Design review of a nanobody against a Eubacteriales carrier domain-containing protein

The target was a carrier domain-containing protein from Eubacteriales, possibly a single domain of it: MEEKIKKIVQMALEEVNEDADEVIEYGENTALFGKGEGMDSFSFVTLISNIEEQIQEQFGKEVYLVSDQVYEKKYNPFATIGSLEKYIAEQVQEEA

The starting nanobody, numbered sequentially along the chain rather than by an antibody scheme: QVQLQESGGGLVQPGGSLRLSCAASGRSISDDLVSWFRQAPGKEREFVAVAIGSGVSVLYADSVQGRFTVSRDDAKNTVYLQMNSLKPEDTAVYYCAILTGDDEEEEFYYWGQGTQVTVSA

Modelled complex:
């Protein structure tokens, strides 16, 4: 499960990077959204959309990552790649 | 103290339009992730749209794509949801929510109180 999610996020980020002026390096602590070094808004939206597409292809589930569940977590799901992967794992398990 | 207040809901006929507002106080929301959700009676709350940063990057749920548009007025600290070509299935309480980009806050998300939209003949 964790390895599959990491692969999904890596693939989604690679697609963002194909059209990006600045390549975003994959890493657990890579900032996505928040104060400091986050993605620009277009890249962030594109990343989310790409991940949702990969989840559909890999799990056969239609899911929105921006869901009411974001607002029930004790952490910010969109702070870093690591927090996003944790959140995706939780969402895939709950939707299964 | 951060507060979100939705407004602009009401009764409208199918095919009509409404513009919802989400006015924030207590913090600037210009750098926040601002989302719209809706909840119809007896259903789970569902995603409608999300805007981030400068407000030009917006993701919509498939069911509203092409009919709804998010915009923002940072001077008024307000995000709007323009709803066009309304259908009976759009009937719901609409909520705005923010996820803050500021790790210095004790709370990193906030919800509004909701505004009722009713689409019926």
């Amino acid at each position: 499960m964790e390895e599959k999610i990491k692969k999904i996020v890596q693939m989604a980020l690679e697609e963002v990077n194909e059209d990006a002026d600045e390549v975003i390096e994959y890493g657990e602590n890579t900032a996505l959204f928040g104060k400091g070094e986050g993605m620009d808004s277009f890249s962030f939206v594109t990343l989310i959309s790409n991940i949702e597409e990969q989840i559909q292809e890999q799990f056969g589930k239609e899911v929105y990552l921006v869901s009411d569940q974001v607002y029930e977590k004790k952490y910010n799901p969109f702070a870093t790649i690591g927090s996003l992967e944790k959140y995706i794992a939780e969402q895939v398990q709950e939707e299964a | 103290q951060v507060q979100l207040q939705e407004s602009g809901g009401g009764l409208v006929q199918p095919g009509g339009s409404l513009r919802l507002s989400c006015a924030a106080s207590g913090r600037s929301i210009s750098d926040d992730l601002v989302s719209w959700f809706r909840q119809a009676p007896g259903k789970e709350r569902e995603f409608v749209a999300v805007a981030i940063g400068s407000g030009v990057s917006v993701l919509y749920a498939d069911s509203v794509q092409g009919r709804f548009t998010v915009s923002r007025d940072d001077a008024k600290n307000t995000v709007y949801l323009q709803m066009n070509s309304l259908k009976p299935e759009d009937t719901a309480v609409y909520y705005c929510a923010i996820l803050t980009g500021d790790d210095e806050e004790e709370e990193f998300y906030y919800w509004g109180q909701g505004t009722q939209v009713t689409v019926s003949a």

Every structure and every effect on binding described here was computed, and none was measured.

The first variant made the swaps L33W, E104D and Y109L in the starting design, which served as the template until a variant improved on it. In CDR1, L33 had rested against target F33, F44 and F78. In CDR3, E104 had no lasting partner, while Y109 lay against target Y71 and hydrogen-bonded to its backbone. With these swaps in place, the binder was predicted to bind worse. It could not be placed reliably on the target, so the loss could not be traced to any one swap.

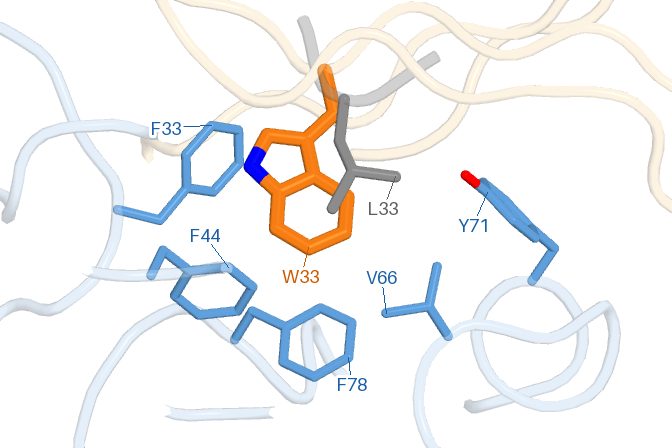
L33W among target F33, F44, V66, Y71 and F78, with the old side chain in gray, the new one in orange and target residues in blue. These views use one predicted model apiece and draw its polar contacts as dashes; the discussion ignores those that don't recur across predictions.

S57N changed a CDR2 serine that had touched target S41 and V45 and hydrogen-bonded to S41 and the F42 backbone. The variant was modelled to be about as good a binder as the template and was not kept. Asparagine preserved the bond to target S41 and lay against S41 and F42, while binder L99 lost touch with target V70. One small polar side chain apparently stood in for another.

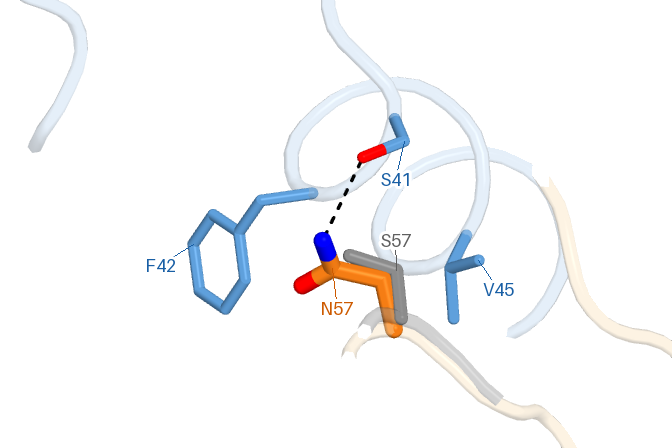
S57N beside target S41, F42 and V45.

I52D put an acid in place of a CDR2 isoleucine that had contacted target F33, S41 and F44. With the template as the baseline, the swap raised predicted affinity, and this variant became the template. D52 sat against target S41 and F42. Around it, the backbone of binder G53 gained a hydrogen bond to target S41, binder V56 reached target F42, and binder L33 traded target F78 for S41, although binder S57 gave up its packing with S41 and its bond to the F42 backbone. A short polar residue probably let CDR2 settle more favorably around target S41 and F42.

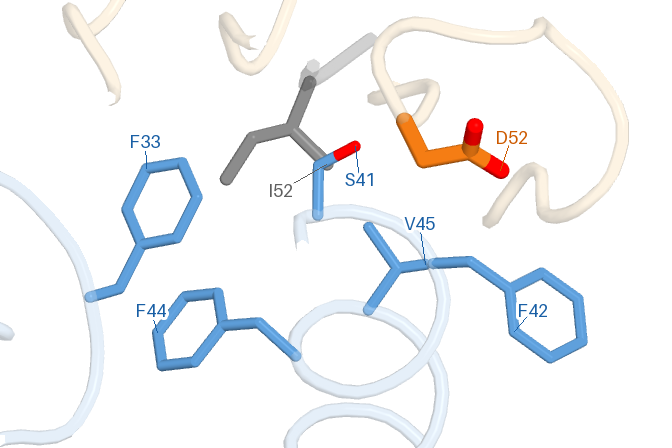
I52D with target F33, S41, F42, F44 and V45.

D32F replaced a CDR1 aspartate that had only grazed target F33 and S41. Once the swap was made, the binder was predicted to hold the target more loosely. The phenylalanine found no steady partner, and a backbone hydrogen bond between binder G101 and target G36 disappeared. The ring may have disturbed the neighboring loops while burying nothing against the target in return.

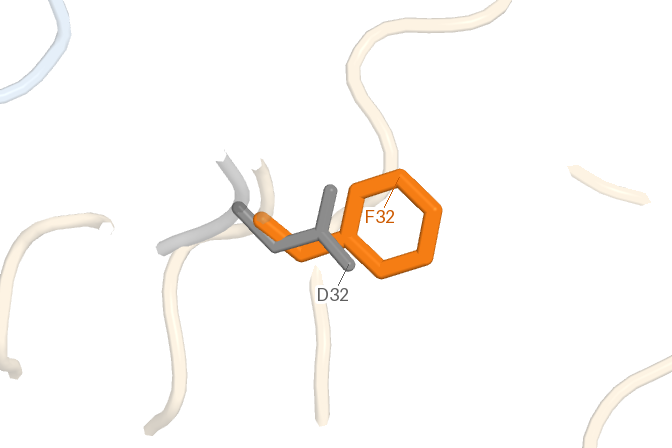
D32F, with no target residue near enough to be drawn.

Y109W enlarged the CDR3 aromatic that had lain against target Y71 and bonded to its backbone. In comparison to the template, the binder carrying it showed essentially no change in predicted affinity, and the tyrosine stayed. Tryptophan kept the contact with target Y71 without the hydrogen bond, which suggested that the bond was dispensable or that the larger ring made up for it.

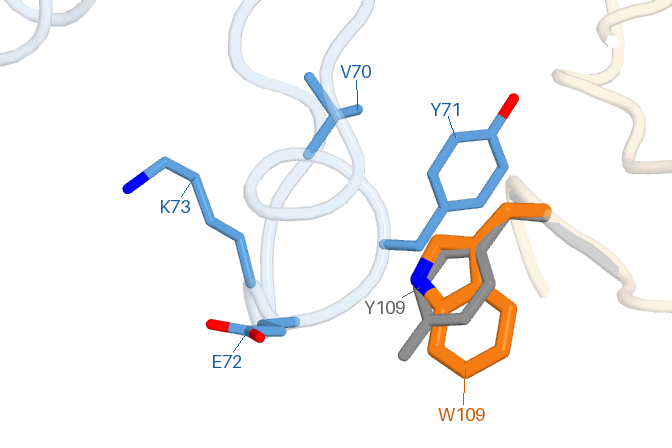
Y109W near target V70, Y71, E72 and K73.

F108H altered the adjacent CDR3 ring, which had rested along target K74, Y75 and N76. With histidine in place, the binder was expected to bind about the same, so the template stood. H108 kept those neighbors and added a hydrogen bond to the backbone of target Y75. On a fairly polar loop, such a bond may do little more than replace one to water.

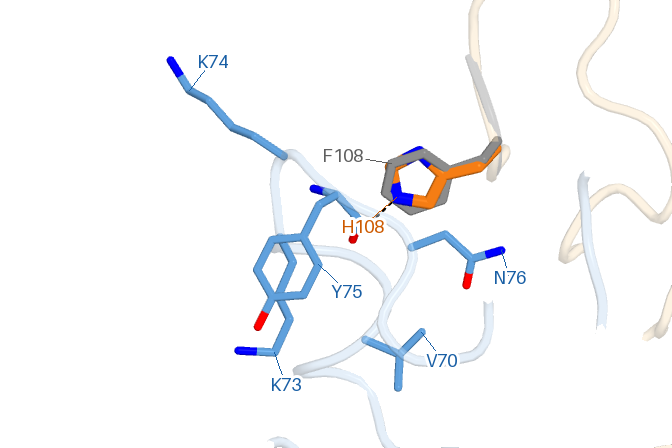
F108H alongside target V70, K73, K74, Y75 and N76.

D52I, S57V and L59F came together in CDR2. D52 had touched target S41 and F42, S57 had touched target F42 and V45, and L59 had lain on the target helix at V45, I48 and S49. The variant was predicted to be a far worse binder than the template, and no dependable bound arrangement emerged. Undoing the earlier gain at position 52 probably contributed, but its share could not be separated from the others.

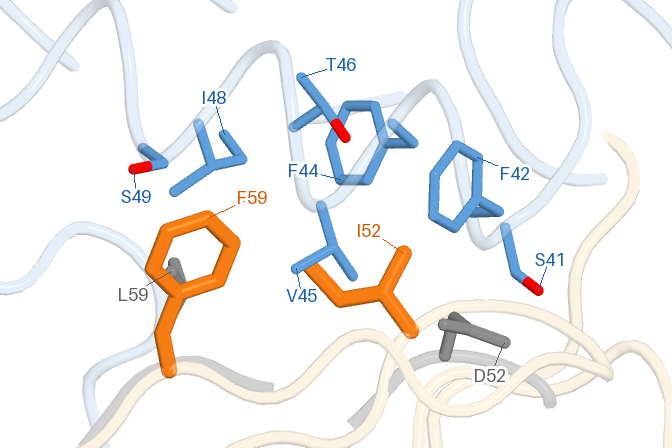
L59F and D52I, laid onto the template's pose, with target S41, F42, F44, V45, I48 and S49.

The next variant combined L59P, D102G and F108D. L59 had covered target V45, I48 and S49, D102 in CDR3 had paired backbone to backbone with target K35, and F108 had lined target K74 to N76. Against the template, these swaps sharply lowered computed affinity. P59 merely brushed target E52, G102 scarcely reached target K35 and G36, and binder V56 and S57 came away from target F42. D108 formed a salt bridge with target K35, and binder Y109 bonded to the target K73 backbone, but these polar gains apparently could not repay the lost packing.

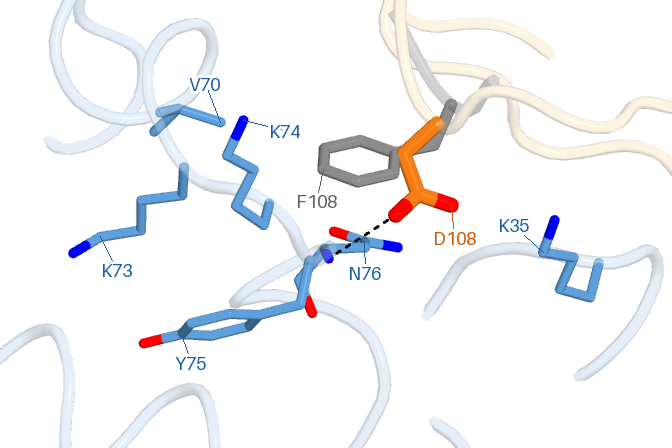
F108D with target K35, V70 and K73 to N76.

L33S, A97S and F108V changed three nonpolar contacts: L33 with target F33, S41 and F44, A97 of CDR3 with target Y71, and F108 with target K74 to N76. Once they were introduced, the binder was modelled to bind far more loosely and had no trustworthy placement. Thinning the hydrophobic surface in several places at once was a plausible cause, though no swap could be singled out.

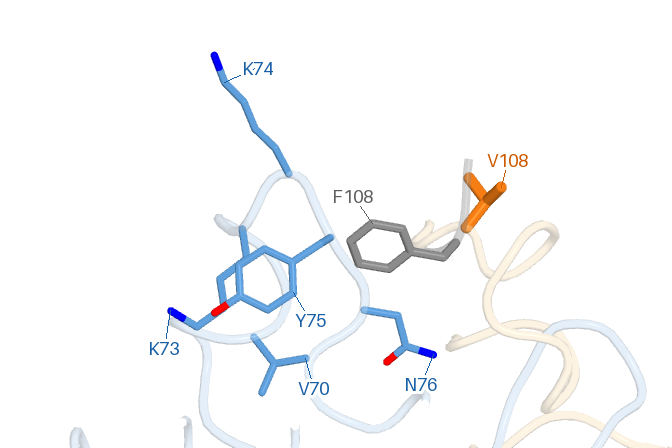
F108V, superposed on the template's pose, near target V70 and K73 to N76.

L33Y was tried alone, replacing the leucine that had sat against target F33, S41 and F44. Compared with the template, the binder carrying it showed a large loss of predicted affinity. Its position on the target was too uncertain to yield new contacts. The space beside the target's phenylalanines probably suited a compact aliphatic side chain better than a long, rigid ring with a polar tip.

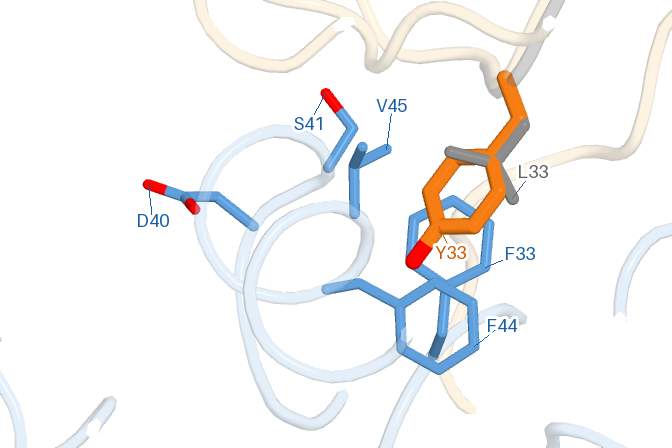
L33Y, laid onto the template's pose, among target F33, D40, S41, F44 and V45.

V50Y and A51G in CDR2 were joined by I98Y in CDR3. V50 had met target V66, while A51 and I98 had only skimmed target V45 and Y71, respectively. With all three in place, the binder was predicted to bind far worse, and the complex had no well-defined arrangement. Crowding by the tyrosines or a strand loosened by glycine could have been responsible, but there were no contacts to decide by.

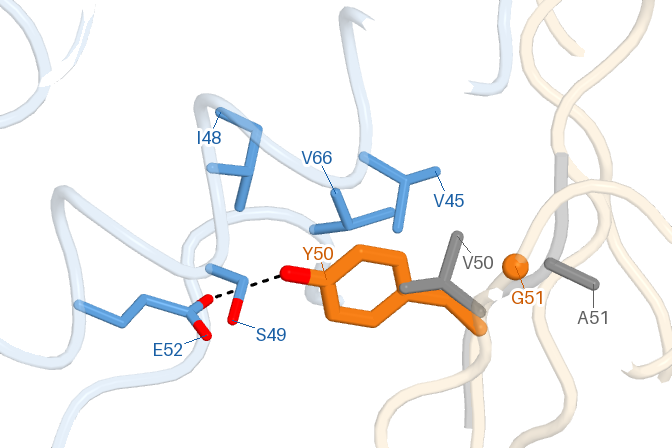
V50Y and A51G with target V45, I48, S49, E52 and V66.

Y109R put a long, charged side chain where tyrosine had leaned on target Y71 and bonded to its backbone. The variant was computed to be roughly as good a binder as the template and was not carried forward. Arginine still lay against target Y71 and bonded to the backbones of V70 and K73. Binder F37 gained target V66, while binder S35 lost its bond to target Y71 and binder F108 lost target Y75. Gains and losses seemed to cancel.

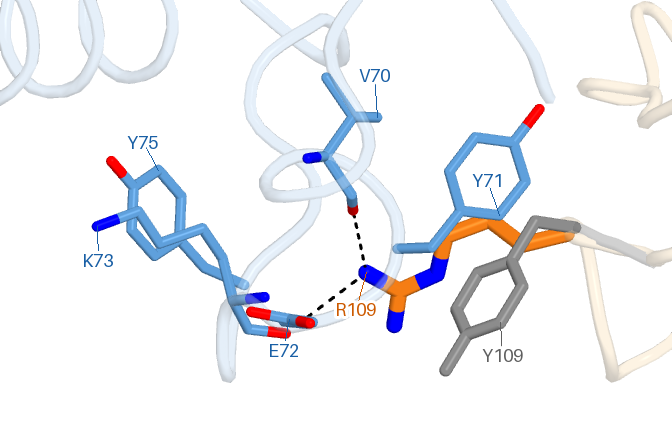
Y109R beside target V70, Y71, E72, K73 and Y75.

A51Q, G53H and D102N followed. A51 had grazed target V45, and the backbones of G53 and D102 had bonded to target S41 and K35, respectively. Taking the template as the baseline, the set lowered predicted affinity. H53 kept its backbone bond, added a side-chain bond to target S41 and touched target D40. However, Q51 had no stable partner, and N102 lost target K35, barely reaching G34 and G36. The losses may have outweighed what histidine added, although the swaps were not tested apart.

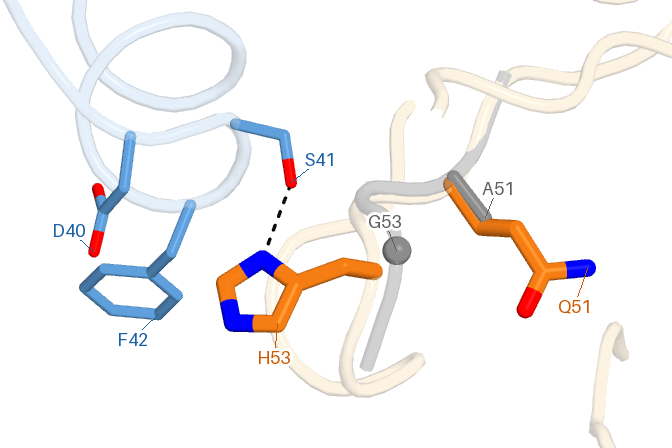
G53H and A51Q near target D40, S41 and F42.

S57V, this time alone, replaced the serine lying against target F42 and V45. Once it was made, the binder was expected to bind much as before, and the template was unchanged. Valine touched the same residues, and binder L33 picked up target V45. Extra hydrophobicity here seemed to offer little, and this swap by itself did not account for the large loss seen with D52I and L59F.

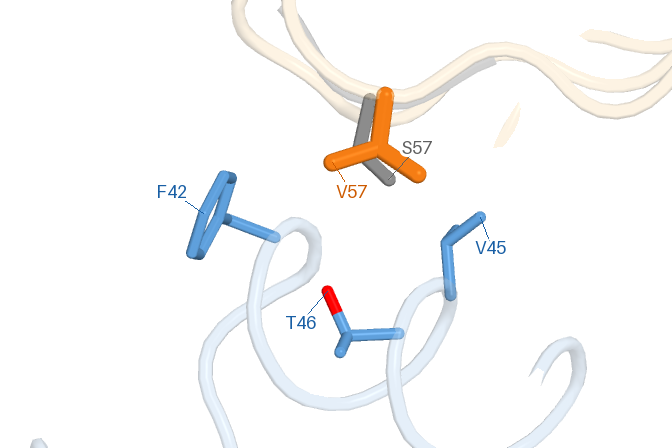
S57V against target F42, V45 and T46.

D52Y, L59M and D102N changed the residues that had met target S41 and F42, the target helix at V45, I48 and S49, and the target K35 backbone, respectively. In comparison to the template, this binder showed a steep loss of modelled affinity. M59 no longer reached target S49, and N102 had no steady contact. Y52 touched target F33, S41 and F44, as the original isoleucine had. Although its backbone bonded to S41, the contacts that binder L33, G53 and V56 had gained with I52D vanished. That pattern hinted that bulk at position 52 unseated CDR2, though the other swaps may have shared the blame.

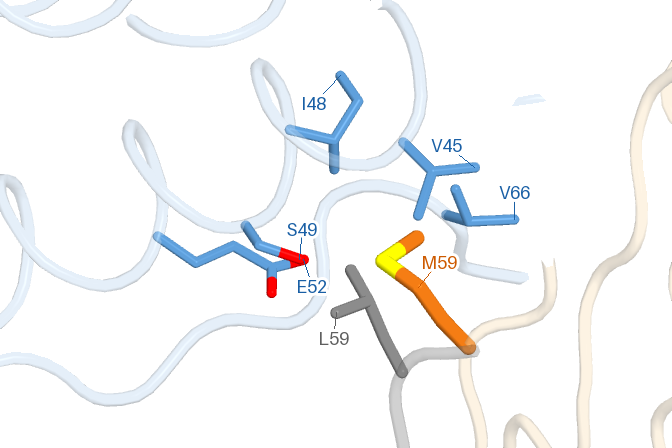
L59M with target V45, I48, S49, E52 and V66.

S35I replaced the CDR1 serine that had hydrogen-bonded to target Y71. With isoleucine in place, the binder was predicted to bind worse. I35 touched target V66 instead, and binder A97 also lost contact with target Y71. Since the Y109R variant had shed the same hydrogen bond without a net cost, the branched side chain probably did further harm by crowding Y71 away from A97.

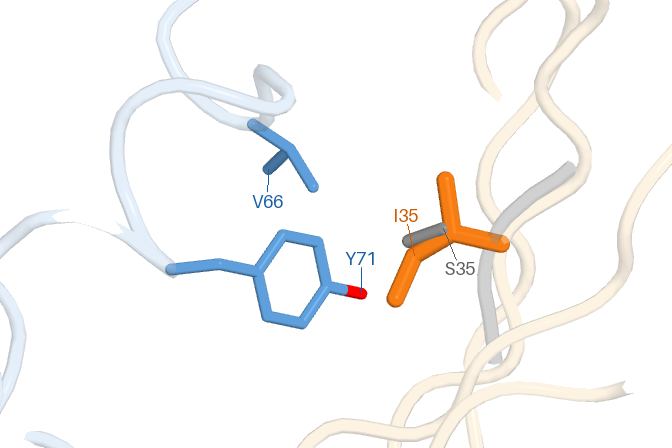
S35I with target V66 and Y71.

L33Q, G101S and D102N were made together. L33 had contacted target F33, S41 and F44, while G101 and D102 had paired with the backbones of target G36 and K35. The variant was predicted to be a much worse binder than the template and could not be positioned with confidence. A polar amide facing the target's phenylalanines would fit the other losses involving position 33, but the CDR3 swaps could also have contributed.

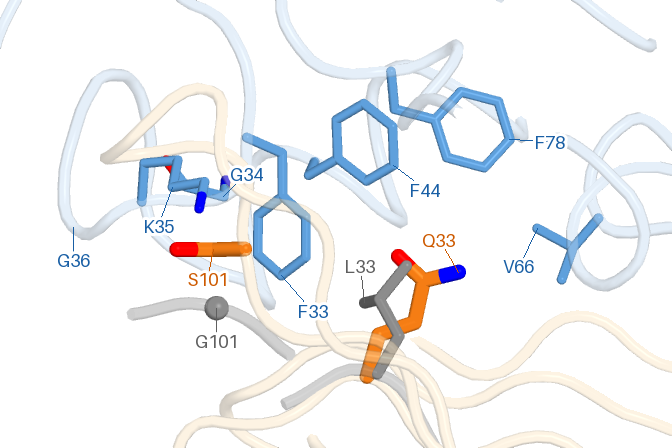
L33Q and G101S, superposed on the template's pose, with target F33 to G36, F44, V66 and F78.

D32G, G101N and F108Y altered a residue that had brushed target F33 and S41, the glycine bonded to target G36, and the ring along target K74 to N76. Relative to the template, they left computed affinity near baseline and were not kept. G32 remained marginal. N101 lay against target F33 and G34 and bonded to the backbone from G34 to G36, while Y108 lined target Y75 to P77 and bonded to the backbones of V70, K73 and Y75. Binder D102 gained a backbone bond to target G34, and binder D103 lost target K35. The added hydrogen bonds brought no evident benefit, perhaps because burying polar groups costs them their water.

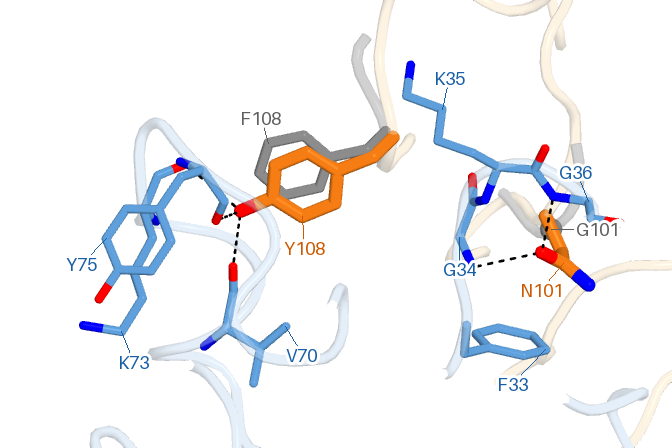
F108Y and G101N with target F33 to G36, V70, K73 and Y75.

D52S, V56I and S57G all fell in CDR2, where each old residue had touched target F42, with D52 also meeting target S41 and S57 meeting target V45. Once these swaps were made, the binder was predicted to bind more tightly, and the variant became the template. S52 and I56 kept their predecessors' partners, G57 only grazed its own, and binder F108 gained target P77. Such small contact changes did not explain the gain. The loop may have fitted more easily around target F42, but no single swap could be credited.

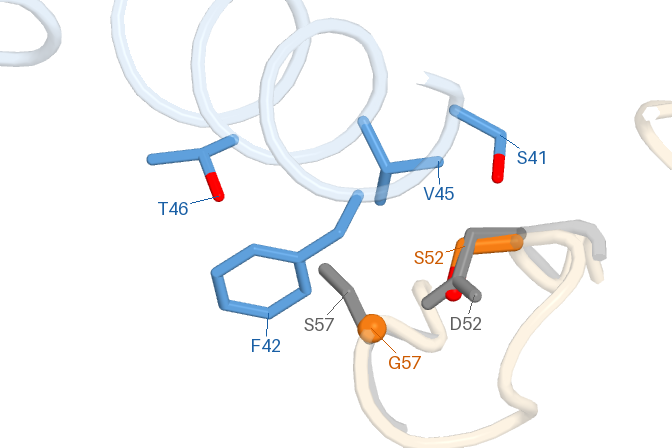
D52S and S57G beside target S41, F42, V45 and T46.

That variant was the best overall, differing from the start by I52S, V56I and S57G. It was predicted to bind far better than the starting design, with moderate confidence in the modelled interface.

Its sequence: QVQLQESGGGLVQPGGSLRLSCAASGRSISDDLVSWFRQAPGKEREFVAVASGSGIGVLYADSVQGRFTVSRDDAKNTVYLQMNSLKPEDTAVYYCAILTGDDEEEEFYYWGQGTQVTVSA

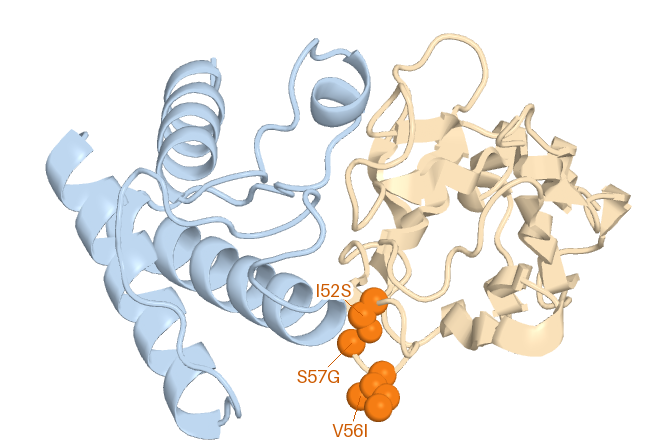
The whole final complex, with the target in pale blue, the binder in pale orange and the side chains changed from the start as orange spheres.

Taken together, the predictions favored a binder with leucine at position 33 against target F33 and F44, and a small polar residue, serine or aspartate, at position 52 beside target S41 and F42. The latter went with a backbone hydrogen bond from binder G53 to target S41 and a branched aliphatic residue at 56 on target F42. Around target Y71, they favored serine at 35, in the company of binder A97, L99 and W111 and a large side chain at 109, whether tyrosine, tryptophan or arginine. Binder L59 on the target helix and V50 on target V66 looked worth keeping, although they were changed only in combinations. Framework residues F37, R45 and F47 covered much of target Y64 to Y71 and were never varied.

There was latitude at binder position 57 and among rings at 108, but extra hydrogen bonds from CDR3 brought no predicted gain. The predictions argued against aromatic or polar replacements for L33, bulky hydrophobic residues at 52, isoleucine at 35 and phenylalanine at 32. Every variant that changed binder D102 also fared worse, though always alongside other swaps. Both predicted improvements came from the stretch of CDR2 that faced target S41 and F42.